Substitutions in a minibinder against cofilin

The target is cofilin from saccharomyceta.

Target sequence: MLDNPVLIEPVSRSGVTVNDEALTAFNELKLGRKTKYIIFALNDSKTEIVVSSTSNSESYDDFLADLPENDCRYAIYDFEYETASGEGKRSKIVFYTWSPDTAPIRPKMVYASSKDSLRRALTGISADIQGTDFSEVAYDTILEKVSRGAGSH

Starting binder sequence: SVEPFRGMSEGELRRLLRRLIRMARGLMAELRGLGELTNEDRAAIKLVKEVRREPDLTLIERVARMDFLVFKLRELVREARRRKAAAEGAAQ

The two are predicted to dock like this:
Amino acid sequence: MLDNPVLIEPVSRSGVTVNDEALTAFNELKLGRKTKYIIFALNDSKTEIVVSSTSNSESYDDFLADLPENDCRYAIYDFEYETASGEGKRSKIVFYTWSPDTAPIRPKMVYASSKDSLRRALTGISADIQGTDFSEVAYDTILEKVSRGAGSH
Amino acid sequence: SVEPFRGMSEGELRRLLRRLIRMARGLMAELRGLGELTNEDRAAIKLVKEVRREPDLTLIERVARMDFLVFKLRELVREARRRKAAAEGAAQ
Repeated sequence: MLDNPVLIEPVSRSGVTVNDEALTAFNELKLGRKTKYIIFALNDSKTEIVVSSTSNSESYDDFLADLPENDCRYAIYDFEYETASGEGKRSKIVFYTWSPDTAPIRPKMVYASSKDSLRRALTGISADIQGTDFSEVAYDTILEKVSRGAGSH
Repeated sequence: SVEPFRGMSEGELRRLLRRLIRMARGLMAELRGLGELTNEDRAAIKLVKEVRREPDLTLIERVARMDFLVFKLRELVREARRRKAAAEGAAQ
């Protein structure tokens, strides 16, 4: 049997679980109820992904204000935009990994290794955004990605 | 998690770390050669550099985090290969 110089299978995945409230909030957003965006965080012991806040604000600036400058989050935004042709509004569910460059390395690694746990629980995500600074999650940046059909038609 | 690496000697951990760094470099080079980097690609590359440079990580933490990043980079390379193959098939 040939020896593999790197571990054949990764063993460093986190065992983080997803709180049921996260799934409930996400489903309400998908159904178009009174939730426009959700902010998720790991709990203090880094064992569980929980809802940090929800909002029905239609202001994207309010969403950005809820992203901490020096800490990590996950988020979901029900992103509404006008098509380039002016055929009306479209809506895409956008998933964010907010991992700003100014956050400490330990939370950045825990959020990176925990992302799959949350993503596997959430269905119907149209775009998956990695944000390391506010320019990468700015309205116009996301608009360009979702209107170009990133991850869909 | 550091748990899978508990019980390894300092020498074994350093040897494994050097191997993981070499693999990460190869994967990052392959990723750059497969097309334009995505934001997720760039974020993973930044984390590799940060894990290598951070003075506050213990040796076993550095090994565990680099092990995850090698796994993540392999996923990113597979996705980049699929995108490239799809683009070449569509160009026919």

All structures and outcomes described here come from computational predictions of the binding interface, and none is an experimental measurement.

The first design carries Arg65Pro, in the binder's third helix, and shows a large gain in predicted affinity over the starting sequence. Arg65 lies against target Met109, but it also brings a positive charge close to target Arg106. Proline keeps the Met109 contact without that charge, although binder Val51 loses touch with target Ile105. Since proline is usually a poor fit for a helix, relief of the repulsion is the likelier source of the gain. This design becomes the parent sequence.

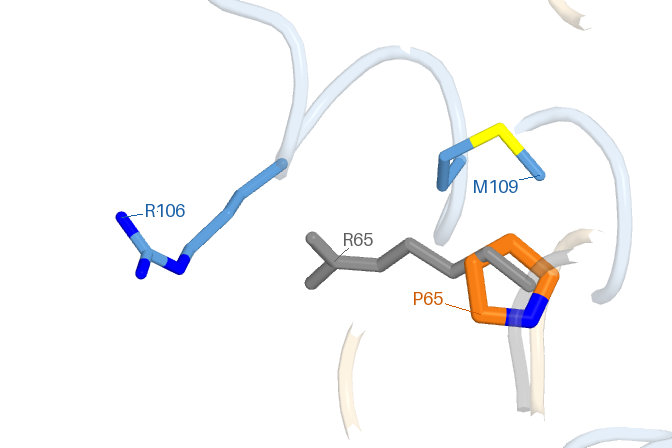
Arg65Pro beside target Arg106 and Met109, with the old side chain in gray, the new one in orange and target residues in blue. Each close-up shows one of several predicted models, with close polar atoms joined by dashes; the text follows the consensus of the predictions, so the two can differ.

The Ser1Tyr substitution, at the binder's flexible N-terminus, seems to hurt predicted binding. Serine only grazes target Ser14, whereas tyrosine settles against target Met109. Binder Val51 recovers its contact with Ile105, while binder Pro4 loses target Val11. Placing the ring may pull the terminal loop out of a better position, though the contacts do not establish this. Ser1 stays.

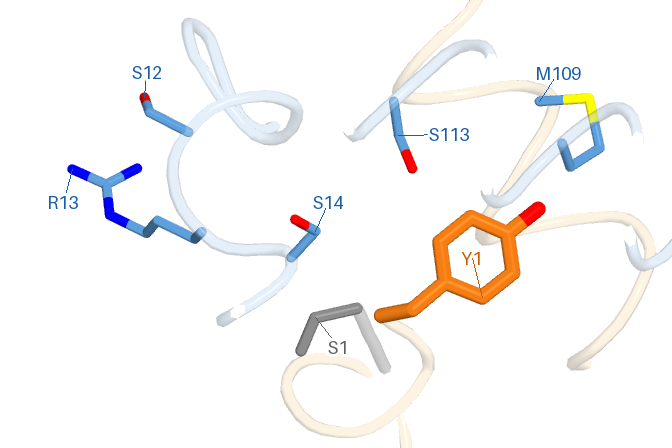
Ser1Tyr with target Ser12, Arg13, Ser14, Met109 and Ser113.

With Ala64Gln, in the third helix, the binder is expected to hold the target about as well as before. Alanine has no consistent partner here. Glutamine rests against target Ser12 and forms a hydrogen bond with it involving the backbone, and binder Leu57 reaches target Ile105. The new polar contact may only repay the cost of ordering and desolvating a longer side chain. The parent keeps Ala64.

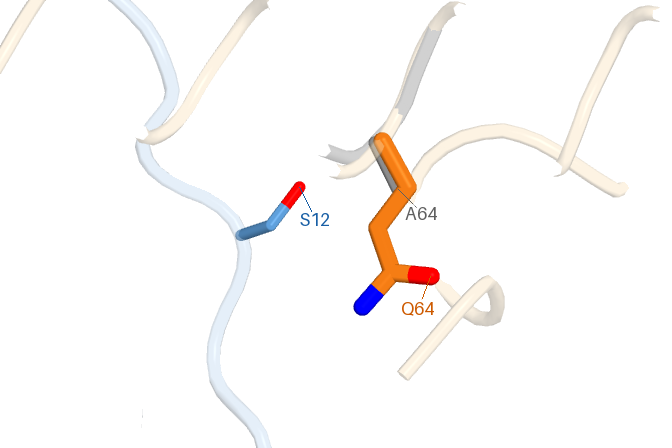
Ala64Gln with target Ser12.

Compared with the parent sequence, the binder carrying Phe71Trp gains predicted affinity. Both rings lie against target Pro10 from the third helix, and the broader indole plausibly covers the proline better. Binder Val51 regains Ile105 and binder Pro4 loses Val11, but the same exchange accompanies the weaker Ser1Tyr design, so the ring itself is the more convincing explanation. Trp71 is carried forward.

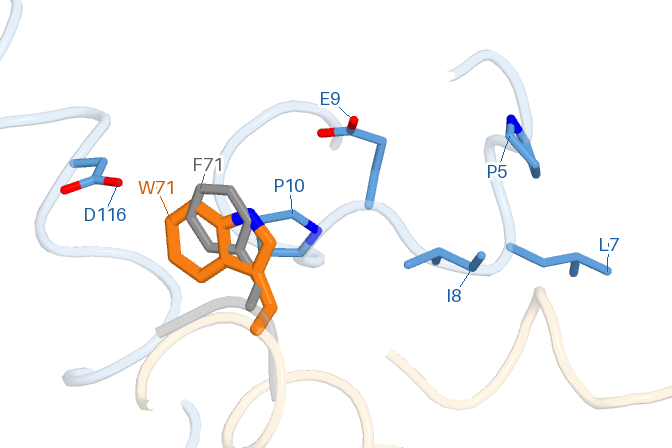
Phe71Trp with target Pro5, Leu7, Ile8, Glu9, Pro10 and Asp116.

The Glu54Arg substitution, in the loop between the binder's second and third helices, seems to hurt predicted binding badly. Glutamate sits against target Ile105, which arginine only brushes, and binder Leu57 loses its contact with target Arg106. A likely cause is the long, positively charged side chain arriving near a target helix that already carries Arg106 and Lys108. The substitution is dropped.

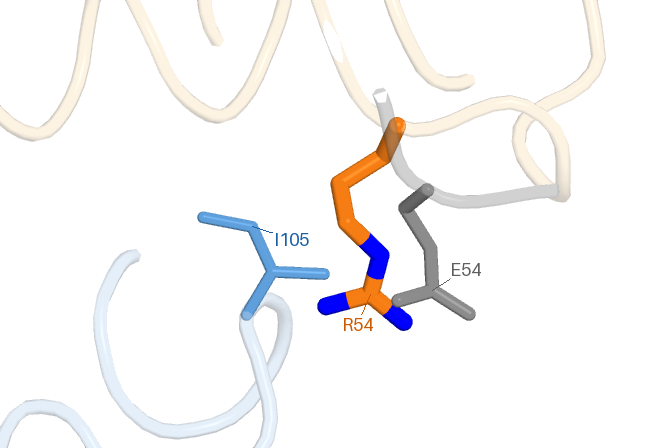
Glu54Arg with target Ile105.

With Pro65Tyr, the binder may well bind more tightly, according to the model. Proline reaches only target Met109, while tyrosine lies against both Met109 and Arg106. An aromatic ring suits methionine and arginine alike, and replacing proline should also let the helix hydrogen-bond more regularly. Elsewhere, binder Ser1 forms a backbone-to-backbone hydrogen bond with target Ser12, Pro4 returns to target Val11, and Leu57 meets target Ile105. Tyr65 joins Trp71 in the parent sequence.

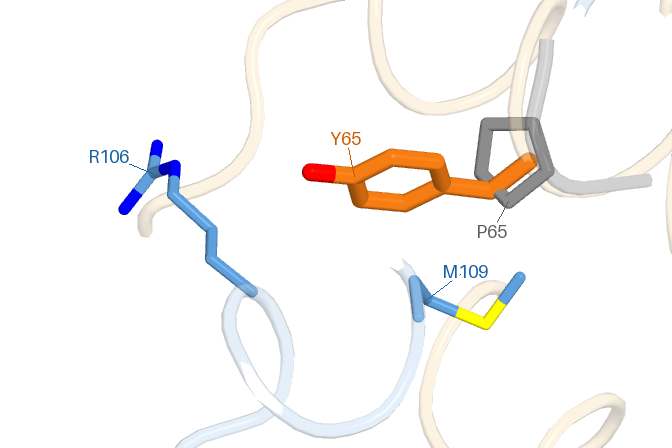
Pro65Tyr with target Arg106 and Met109.

The design carrying Lys46Tyr, in the second helix, shows a loss of predicted affinity relative to this parent. Lysine forms a salt bridge with target Asp101 and a hydrogen bond with target Thr132. Tyrosine gives up both and merely leans on Asp101. This polar patch appears to need a positively charged hydrogen-bond donor more than extra surface, and Lys46 is retained.

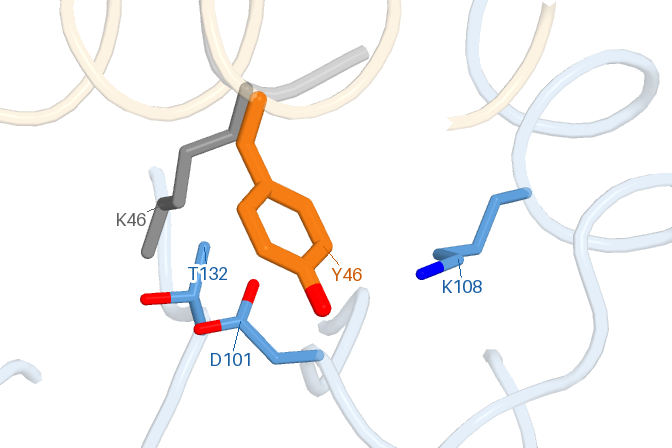
Lys46Tyr with target Asp101, Lys108 and Thr132.

The Arg74Ala substitution seems to do essentially nothing to predicted binding. Arg74 lies in the third helix at the rim of the interface, where it makes only glancing contact with target Ile8. Alanine has no lasting contact at all, which suggests that the arginine contributes little. The parent is unchanged.

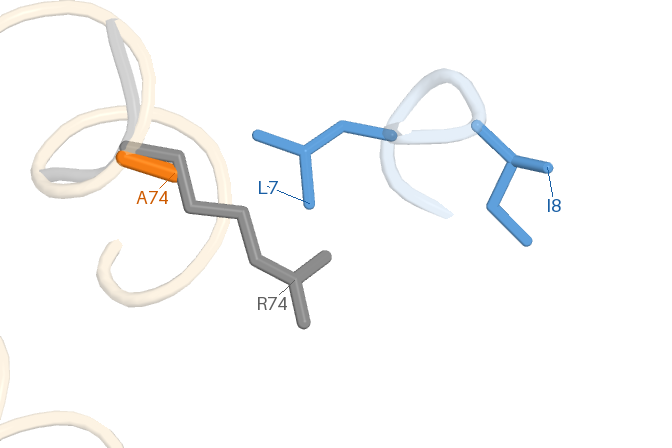
Arg74Ala with target Leu7 and Ile8.

With Glu54His, the binder is predicted to bind much as before. Histidine takes over the glutamate's contact with target Ile105, and the rest of the interface holds. A negative charge is therefore apparently unnecessary in this loop position, where a mostly neutral ring is tolerated and arginine is not. Glu54 remains in the parent.

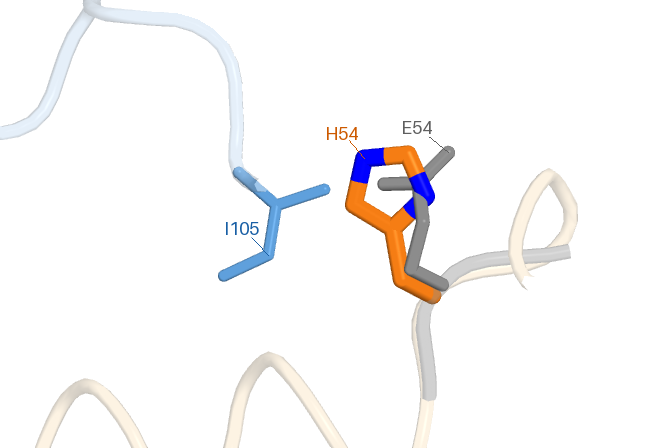
Glu54His with target Ile105.

Against the parent sequence, the binder carrying Tyr65Phe shows no real change in computed affinity. Phenylalanine covers target Arg106 and Met109 as tyrosine does, although a backbone hydrogen bond that the parent makes between binder Ala64 and target Ser12 disappears. Because the two side chains differ only by a hydroxyl, the ring appears to be the useful part. Tyr65 is kept.

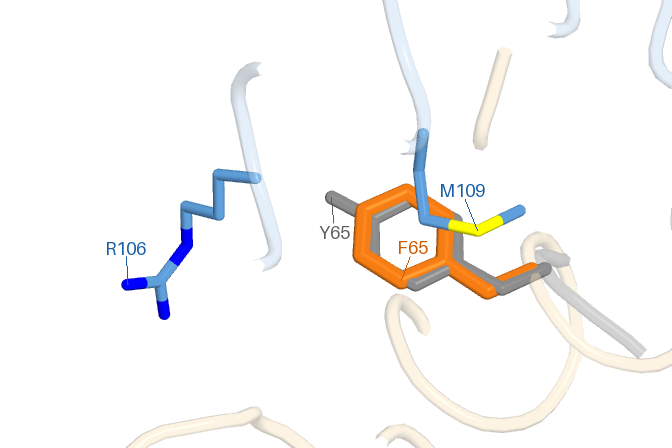
Tyr65Phe with target Arg106 and Met109.

The Leu69Phe substitution, one helical turn further on, seems to weaken predicted binding. Phenylalanine still contacts target Met109, as leucine does, but binder Leu47 loses Met109 and binder Tyr65 loses target Arg106. The pocket around the methionine is probably full already, so that a larger, stiffer side chain displaces its neighbors. Leu69 stays.

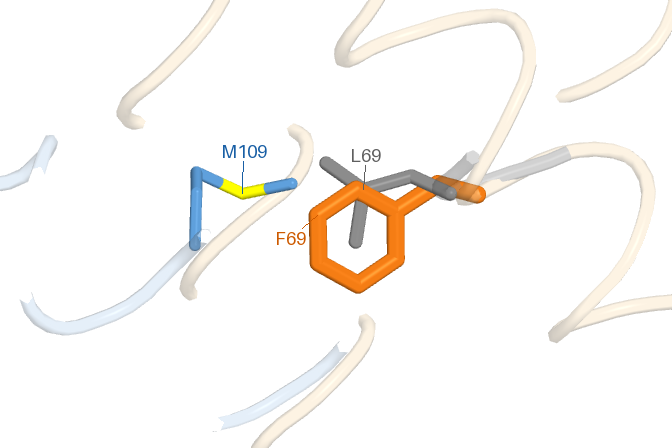
Leu69Phe with target Met109.

With Arg74Leu, the modelled binder holds the target about as firmly as the parent does. Leucine might seem a natural partner for target Ile8, yet it finds no stable contact where arginine has a faint one. The hydrogen bond between binder Ala64 and target Ser12 again lapses at no evident cost. The substitution is not adopted.

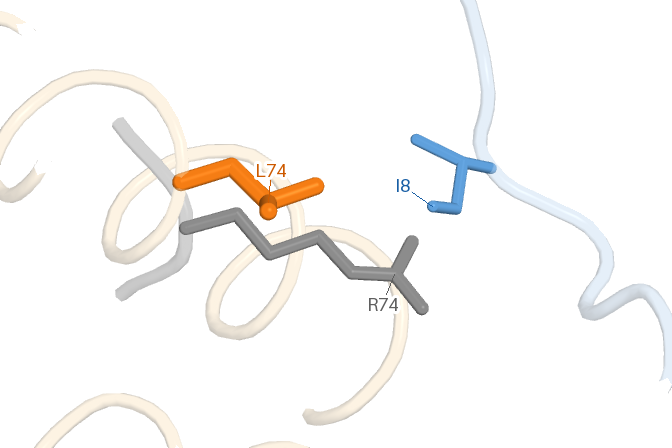
Arg74Leu with target Ile8.

The binder carrying Ser1Asp shows about the same predicted affinity as the parent sequence. The backbone hydrogen bond between binder Ser1 and target Ser12 is lost, as is the one from Ala64. Aspartate comes just within reach of target Arg13 but forms no salt bridge. These terminal contacts appear to be worth little, perhaps because the chain end is mobile, and Ser1 is retained.

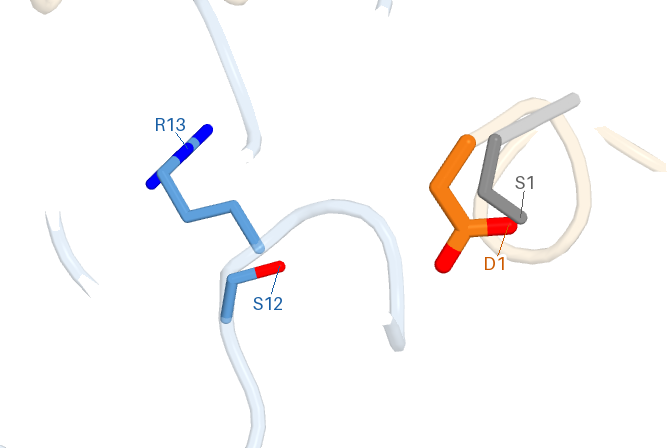
Ser1Asp with target Ser12 and Arg13.

The Arg74Lys substitution seems to leave predicted binding where it is. Lysine preserves the charge, loses the slight touch on target Ile8, and establishes no steady pairing with nearby target Glu9. With small, hydrophobic and basic replacements all behaving alike, position 74 appears to lie outside the working interface. The parent keeps its arginine.

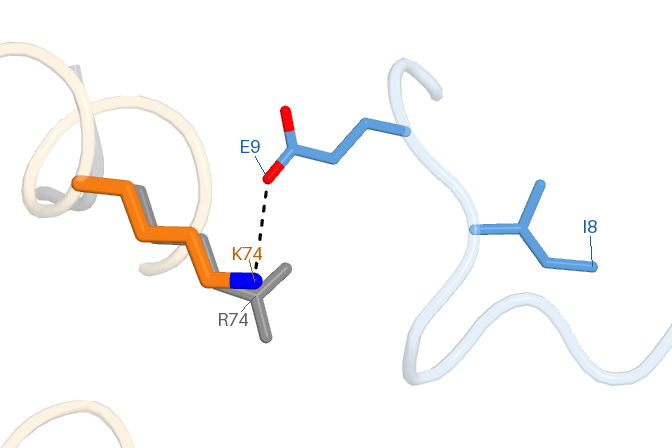
Arg74Lys with target Ile8 and Glu9.

With Glu61Ala, in the third helix, the binder is expected to bind less tightly. Glutamate forms a salt bridge with target Arg106, and alanine makes no regular contact with the target. Binder Leu57 also loses target Ile105, and the hydrogen bonds from binder Ser1 and Ala64 to target Ser12 disappear. Those hydrogen bonds are lost without penalty in the Ser1Asp design, so the missing salt bridge is the likeliest cause. Glu61 stays.

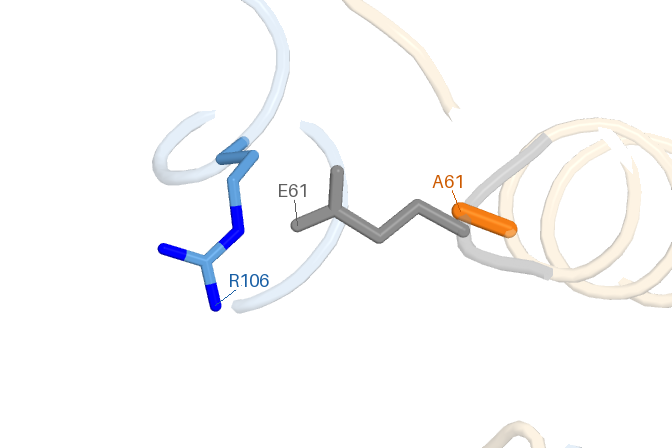
Glu61Ala with target Arg106.

Relative to the parent, the binder carrying Glu50Tyr in its second helix shows little or no change in computed affinity. Glutamate touches target Ile105 and forms a salt bridge with target Lys108. Tyrosine instead lies along Lys108 and hydrogen-bonds to target Asp101. The new interactions appear to compensate for the old, so this salt bridge can be traded when something takes its place. The parent keeps Glu50.

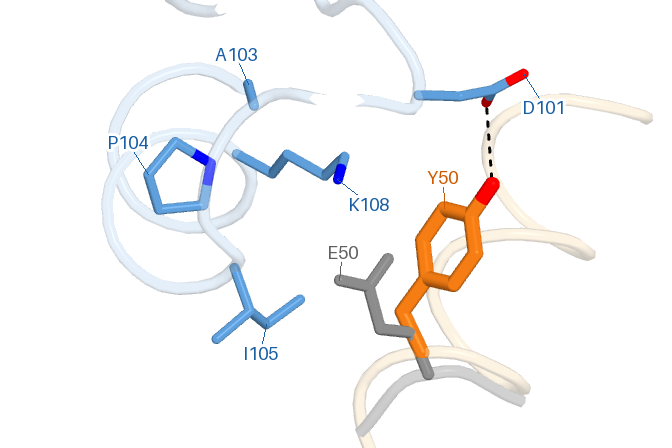
Glu50Tyr with target Asp101, Ala103, Pro104, Ile105 and Lys108.

The Glu54Ser substitution seems to make no appreciable difference to predicted binding. The short serine hardly reaches target Ile105, binder Pro4 loses target Val11, and binder Ser1 and Ala64 lose their hydrogen bonds to target Ser12. Since serine and arginine both loosen the Ile105 contact, the large penalty for arginine more probably comes from its charge or length than from that lost contact. Glu54 is retained.

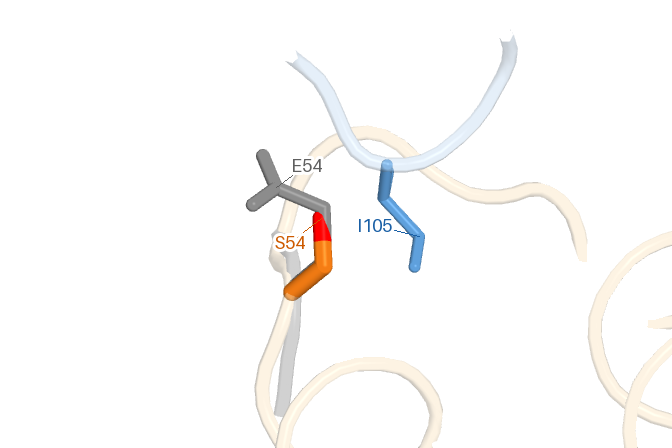
Glu54Ser with target Ile105.

The best design overall is Arg65Tyr/Phe71Trp, which reaches Tyr65 by way of proline. It is predicted to bind far better than the starting sequence, and its interface is modelled with confidence.

Final binder sequence: SVEPFRGMSEGELRRLLRRLIRMARGLMAELRGLGELTNEDRAAIKLVKEVRREPDLTLIERVAYMDFLVWKLRELVREARRRKAAAEGAAQ

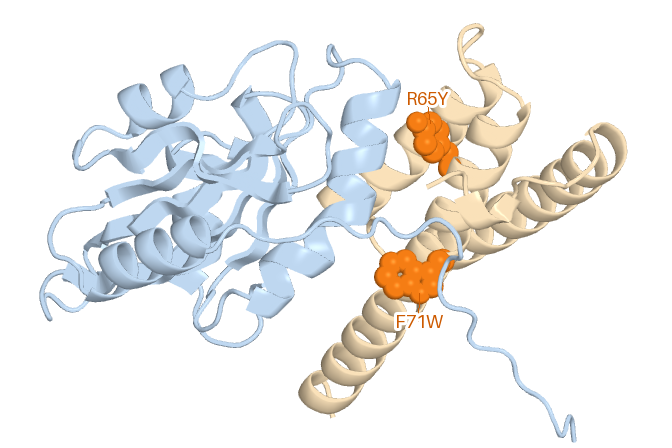
The whole final complex, with the target in pale blue, the binder in pale orange and the side chains that differ from the start as orange spheres.

The predictions favor a binder that surrounds target Met109 and Ile105 with closely fitted hydrophobic side chains, supplied here by Leu47, Val51, Leu57 and Leu69. Binder position 65 does best with an uncharged aromatic ring, tyrosine or phenylalanine, spanning target Met109 and Arg106, while position 69 does better with leucine than with phenylalanine. At position 71, tryptophan is preferred to phenylalanine over target Pro10, and in the final model it also reaches target Glu9.

Around this core, the predictions favor complementary charges: an acid at binder position 61 for target Arg106, and lysine at 46 for target Asp101 and Thr132. Position 50 accepts either glutamate or tyrosine against target Lys108. Binder Glu40 pairs with target Lys115, and binder Phe68 covers target Ala112 and Ser113, but neither is varied here, so their importance is untested.

The main thing to avoid is arginine at binder position 54 or 65, near the target's basic helix. Extra bulk at 69 and tyrosine at 1 or 46 are also disfavored. Position 74 is indifferent to the replacements tried, position 54 tolerates histidine or serine, and contacts with target Ser12 come and go with little effect on predicted affinity.